A nanobody against a halobacterial output domain

An exposed strand edge offers backbone hydrogen bonds to almost any extended chain, so a binder must find its specificity in the surrounding side chains. The halobacterial output domain-containing protein of Natrarchaeobaculum sulfurireducens poses this problem with a site that mixes a strand, nonpolar groups and a loop bearing acidic residues. All structures and binding effects described here are computed, not measured.

Target: MVRTDHCCPPENTQVEFQTERKRSESMVQAIVRALSTTKGVPVTELDSLYESINTEAVNSLFGHAETRHTAICLEFTHQDHTVTVTQSGAIYVRSSDDEYG

Starting nanobody: QVQLVESGGGLVQAGGSLRLSCAASGFTFKEIMERWYRQAPGKEREWVAAINLESGSTYYADSVKGRFTISRDNAKNTVYLQMNSLKPEDTAVYYCNVGSKLSKNVKLYYWGQGTQVTVSA

Co-folded model of the target and the binder:
């Protein structure tokens, strides 16, 4: 059985935390806030996020997608959590599972 | 510049057949999975079929097993969904979804704009 992505309405995916990017935040700021909330640590303890993703490239990618007809979704793993980021600004955080994150 | 071009939708009578295409171009990283989803008016989007582009393995939702077949033409970088024995309940907008692996820990998924399939009684 193939599992559905978080980028569509997931039927059986266990989400630990869900939020949306605020207009006052960059996408990276929203991701950091979501991880901080999920892990129960101050944002200052998430400096290693840059090891998981290129933050400037993330902001640029979603900016380009907004001016085109192609909708995108980004999924990345940071330590023991998987983060899904949608073009609408929704952010989902879940524990990484064995099936490929 | 990544592009997904869906085609093949249309109006068909019950019992008929259609073949949807998802032509992908502009990927700089390896495509790893292609999926079809559909959404009927007023309903949640639901998964229909998938093909693992690395292994060639195919997967189907129970509602379409035996009627739909997913396949890939590597030369054209195009994935097809052959839909046979169509029923009015198959009426929906069908979406192509392609995943690519940007790095070990990062995947990016692209959605097409959708193609309408209408099955009349």

Numbering is sequential along each chain and follows no antibody scheme. Initially, binder residues 105 to 111, in CDR3 and the adjoining framework, pair with target strand residues Ala71 to Thr77. Mutations are always in the binder, and each variant is built on and compared with the best design so far.

The first variant has arginine in place of Lys101, which has no lasting target contact, and asparagine in place of Tyr110, which rests against target Thr70 and Ile72. The prediction suggests little change in affinity. Arg101 also stays free, and Asn110 only grazes target Ala71 and Ile72, so the ring seems dispensable in this setting. The starting design is retained.

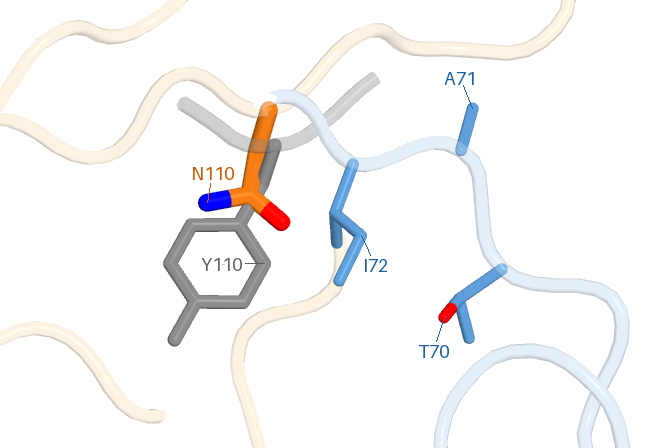
Asparagine (orange) in place of Tyr110 (gray), with target Thr70, Ala71 and Ile72 (blue). Only one of the repeated predictions is pictured each time, with dashes for its possible hydrogen bonds; the text goes by what most predictions agree on, which may be fewer bonds.

Arginine in place of Lys101 is next combined with arginine in place of Lys107, which forms a backbone hydrogen bond and a salt bridge with target Glu75. This variant is expected to bind about equally well and is set aside. The pose shifts, but Arg107 keeps both interactions, as befits an exchange that conserves charge.

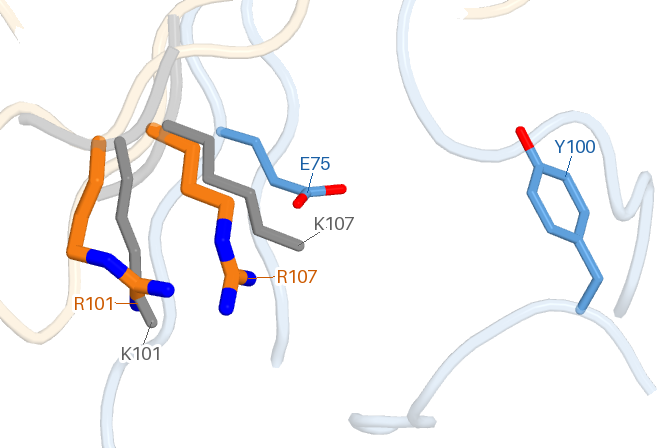
Arginine in place of Lys107 and of Lys101, with target Glu75 and Tyr100.

Another variant has tyrosine in place of Phe29 in CDR1 and methionine in place of Leu102 in CDR3; neither original residue steadily touches the target. It is predicted to bind better and becomes the best design so far. Tyr29 brushes target Ala57, while Met102 settles against Ala57, Val58 and Leu61. The longer, flexible methionine plausibly reaches a nonpolar patch that leucine misses, although neither mutation is tested alone.

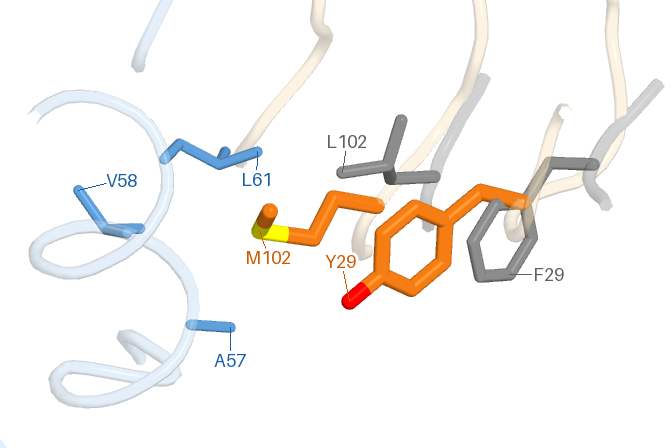
Methionine in place of Leu102 and tyrosine in place of Phe29, with target Ala57, Val58 and Leu61.

Aspartate in place of Met33, which touches target Tyr100, is paired with asparagine in place of Val106, which lies against target Leu74 and Phe76. The modelled binding is about as tight as before, and neither is adopted. In a shifted pose, Asp33 still meets Tyr100 and Asn106 hydrogen bonds to the backbone of target Ser52 and Asn54. These polar gains may offset lost packing, including that of binder Leu108 against target Leu61.

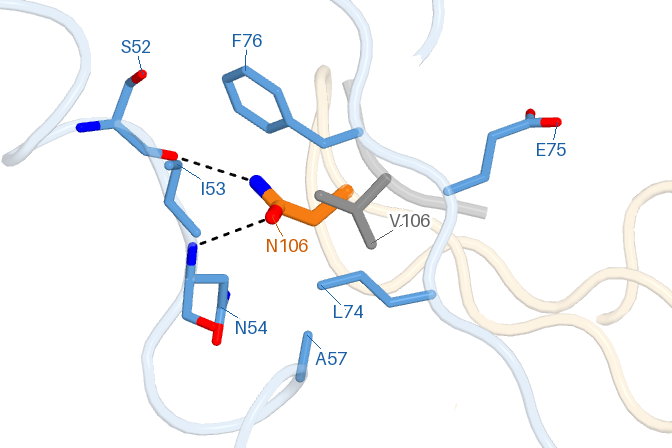
Asparagine in place of Val106, with target Ser52, Ile53, Asn54, Leu74 and Phe76.

Arginine in place of Tyr29, which skims target Ala57, comes with valine in place of Tyr59, a CDR2 residue without a stable contact in this design. The pair compromises predicted affinity and is dropped. The pose moves and neither new residue engages the target, so the contacts offer little explanation.

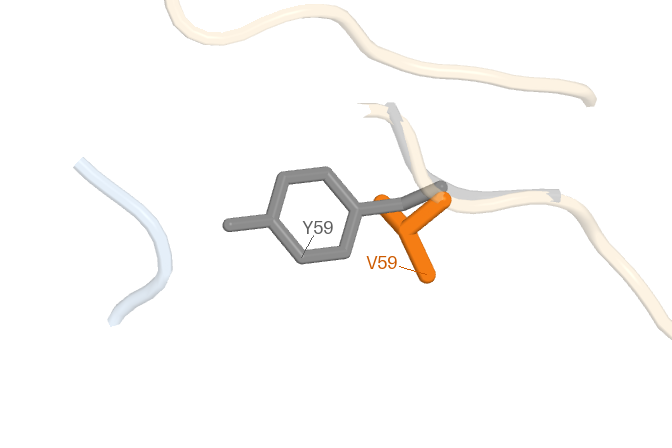
Valine in place of Tyr59, with the old binder laid onto the new pose and no target residue near enough to draw.

The next variant has aspartate in place of Leu108 and lysine in place of Tyr109. The leucine contacts target Leu61 and Leu74; the tyrosine touches target His6, Cys7 and Glu75 and pairs with the backbone of Cys73. Computed engagement is greatly reduced, and the variant is discarded. No reliable pose emerges. Burying a carboxylate among leucines is probably costly, though losing the ring may also contribute.

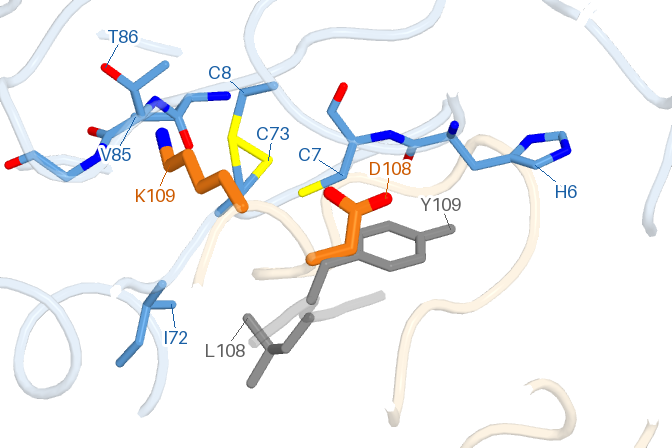
Lysine in place of Tyr109 and aspartate in place of Leu108, laid onto the earlier pose near target His6, Cys7, Ile72 and Cys73.

Glutamate in place of Asn105 is tried with leucine in place of Val106. Both original residues touch target Phe76, with Asn105 also bonding to the backbone of Thr77 and Val106 meeting Leu74. The prediction flags a large loss of affinity, and both are left behind. Leu106 keeps valine's partners, but Glu105 leaves Phe76 and the pose shifts. Added bulk, or a negative charge near an acidic target, could be responsible.

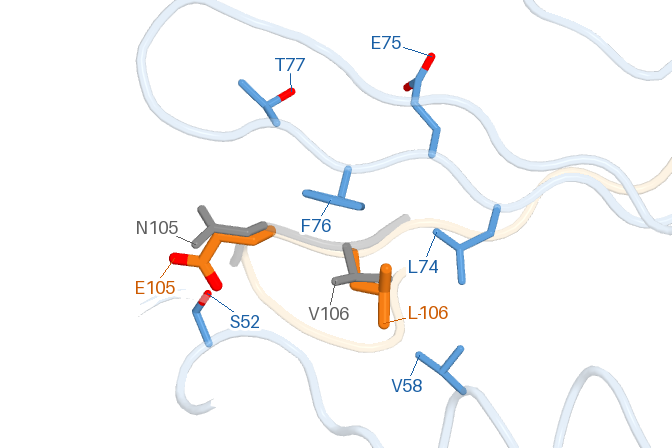
Leucine in place of Val106 and glutamate in place of Asn105, with target Leu74, Glu75, Phe76 and Thr77.

Histidine in place of Asn105, the neighbor of target Phe76 and Thr77, accompanies alanine in place of Tyr110, which covers target Thr70 and Ile72. This variant is expected to bind worse and is not kept. His105 retains only the backbone bond, Ala110 makes glancing contacts, and binder Leu108 loses target Leu74 as the pose moves. Since an earlier variant tolerates losing Tyr110, histidine is a plausible cause, though not an isolated one.

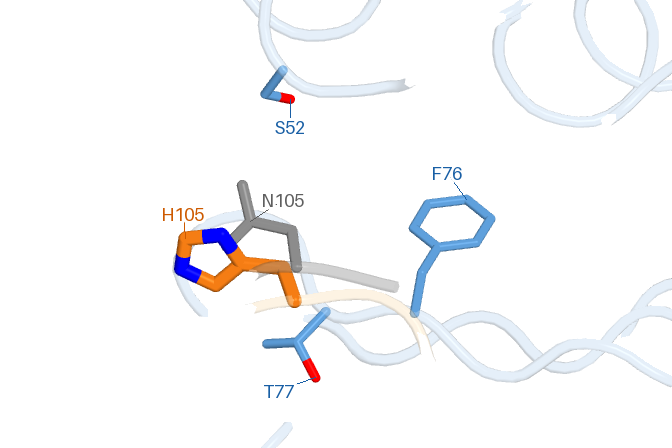
Histidine in place of Asn105, with target Ser52, Phe76 and Thr77.

A further variant has proline in place of Glu31, which makes no steady contact, and alanine in place of Val106, which sits against target Leu74 and Phe76. It is predicted to bind better, and both mutations are carried forward. Ala106 touches target Ile53 and Phe76, while binder Arg35 gains a hydrogen bond to the backbone of target Asp5. The smaller side chain may ease the fit; Pro31, still out of contact, could help by stiffening CDR1 or removing a negative charge.

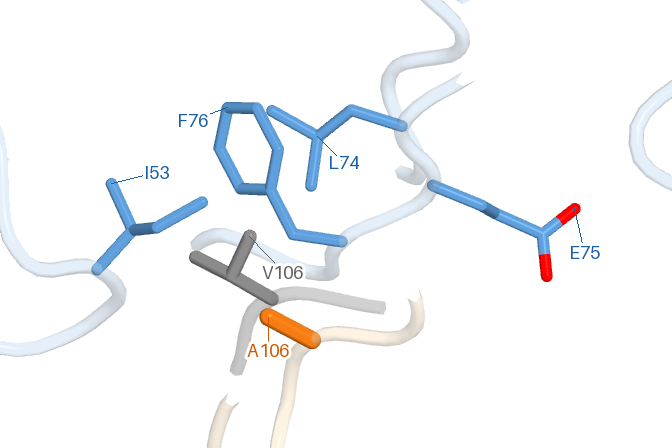
Alanine in place of Val106, with target Ile53, Leu74 and Phe76.

Lysine in place of Arg35, now salt-bridged and hydrogen bonded to target Asp5, is combined with valine in place of Ala106, beside target Ile53 and Phe76. This sequence binds more loosely in the model and is set aside. Lys35 holds no contact, and although Val106 regains target Leu74, binder Met102 loses Ile53 and Leu61 in the shifted pose. Lysine may lack the reach and multiple donors of arginine, but the restored valine could equally explain the result.

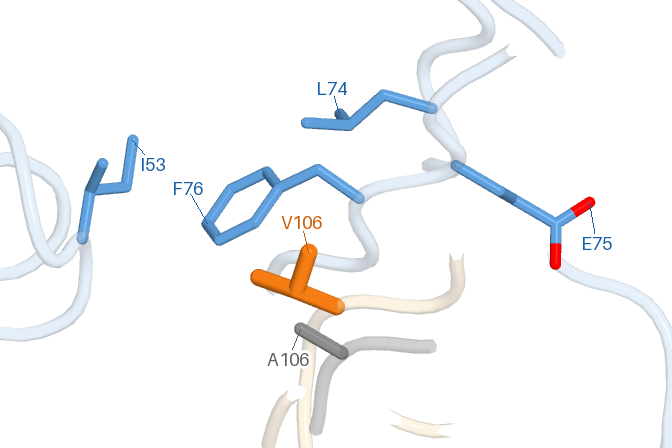
Valine in place of Ala106, with target Ile53, Leu74 and Phe76.

Tryptophan in place of Arg35, the partner of target Asp5, is joined by serine in place of Leu108, which adjoins target Leu61 and Leu74. The mutations severely compromise predicted affinity and are discarded. The complex has no dependable pose, possibly because a salt bridge and a nonpolar anchor are removed together.

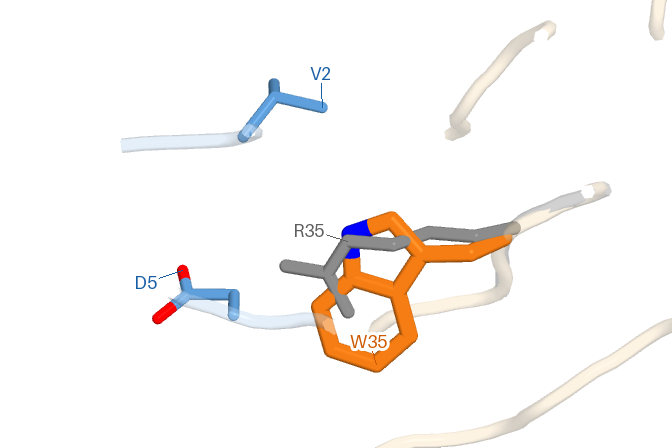
Tryptophan in place of Arg35, laid onto the earlier pose near target Val2 and Asp5.

Arginine in place of Lys107 returns, now with leucine in place of Tyr109. Here the lysine forms a salt bridge with target Asp5 and a backbone bond with Glu75, while the tyrosine hydrogen bonds to Asp5 and lies along His6 and Cys7. Modelled engagement is reduced, so neither is adopted. Both new residues keep their strand pairing but leave the target's N-terminal loop, and binder Arg35 loses its backbone bond to Asp5. Leucine probably cannot span strand and loop as tyrosine does.

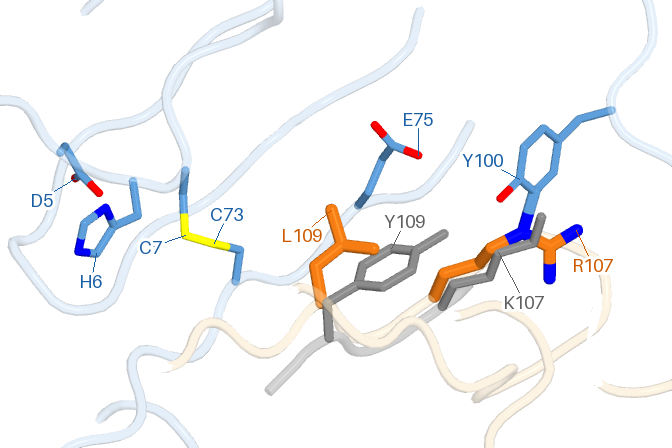
Leucine in place of Tyr109 and arginine in place of Lys107, with target Asp5, His6, Cys7, Cys73 and Glu75.

Phenylalanine in place of Tyr29, at the edge of target Ala57, is paired with methionine in place of Tyr109, which contacts target Asp5 to Cys7 and Cys73. The prediction points to an affinity loss, and the variant is dropped. Phe29 rests against Ala57, and Met109 keeps Cys7 and the Cys73 backbone bond but loses Asp5 and His6. This again suggests that an aliphatic chain holds the loop less well.

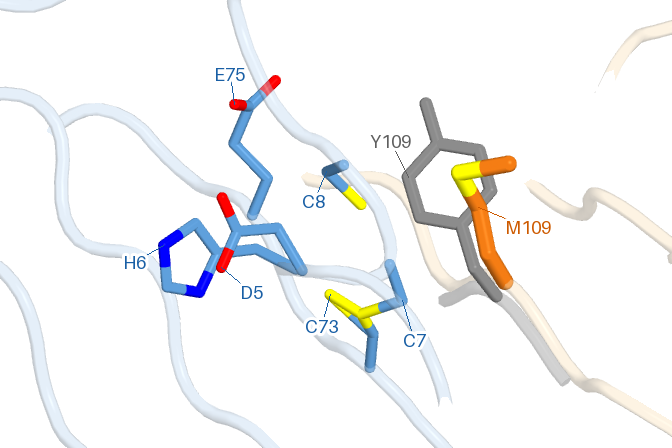
Methionine in place of Tyr109, with target Asp5, His6, Cys7 and Cys73.

Threonine in place of binder Ser100, which has no persistent contact, is tried with arginine in place of Lys107, the partner of target Asp5 and Glu75. This variant is expected to bind better and becomes the best design so far. Thr100 stays out of contact and Arg107 keeps only the backbone bond, while binder Tyr109 and Trp111 gain target Cys8 and Cys7, respectively. Because earlier variants with Arg107 show no gain, threonine may be shaping CDR3, but the contacts do not settle this.

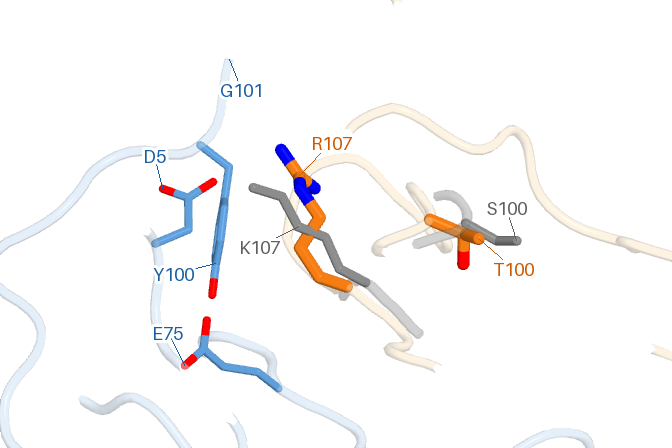
Arginine in place of Lys107 and threonine in place of Ser100, with target Asp5, Glu75 and Tyr100.

Leucine in place of Tyr109, now against target Cys8 and Cys73, is combined with asparagine in place of Tyr110, against target Thr70 and Ile72. The variant is predicted to bind far worse and is not kept. No credible pose is found. Each mutation appears earlier with a milder outcome, suggesting that losing both adjacent rings leaves the strand pairing poorly supported.

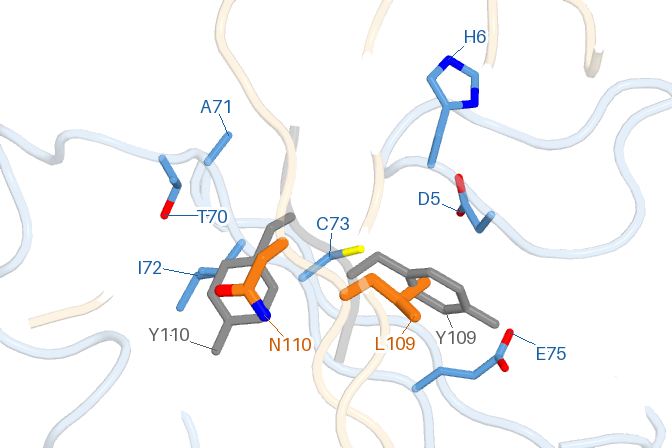
Leucine in place of Tyr109 and asparagine in place of Tyr110, laid onto the earlier pose near target His6, Thr70, Ile72 and Cys73.

Glycine in place of Asn105 comes with tyrosine in place of Arg107; the original residues contribute only backbone bonds, to target Thr77 and Glu75, respectively. This sequence binds more tightly in the model and is adopted. Both bonds persist without new side-chain contacts, leaving the cause uncertain. Glycine may relieve strain at the start of the paired segment, and tyrosine generally favors an extended backbone.

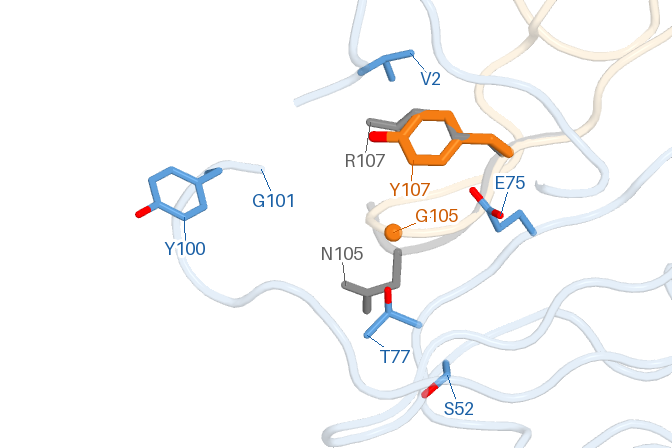
Tyrosine in place of Arg107 and glycine in place of Asn105, with target Ser52, Glu75, Thr77 and Tyr100.

This variant is the best overall, with a confidently modelled interface and far better predicted binding than the start. It carries Tyr29, Pro31, Thr100, Met102, Gly105, Ala106 and Tyr107.

Final design: QVQLVESGGGLVQAGGSLRLSCAASGFTYKPIMERWYRQAPGKEREWVAAINLESGSTYYADSVKGRFTISRDNAKNTVYLQMNSLKPEDTAVYYCNVGTKMSKGAYLYYWGQGTQVTVSA

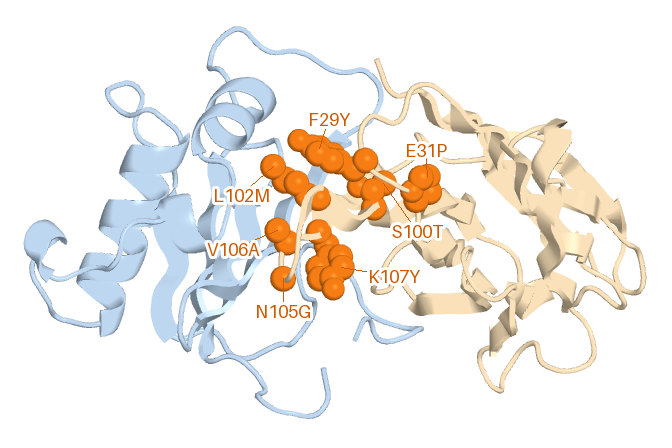
The final complex, with the target pale blue, the binder pale orange and side chains that differ from the start as orange spheres.

For this target, the predictions favor backbone pairing of binder positions 105, 107, 109 and 111 with target Thr77, Glu75, Cys73 and Ala71. Nonpolar Leu108 and Met102 in the binder cover the target patch around Ile53, Leu61 and Leu74, while binder Tyr109, Trp111 and Arg35 hold the N-terminal loop through aromatic packing and hydrogen bonds. Small residues appear to suit positions 105 and 106, and position 107 needs no positive charge. Although every mutation is assessed with a partner, the predictions argue against polar residues at 108, larger ones at 105, replacing Arg35, and losing the ring at 109, especially together with that at 110.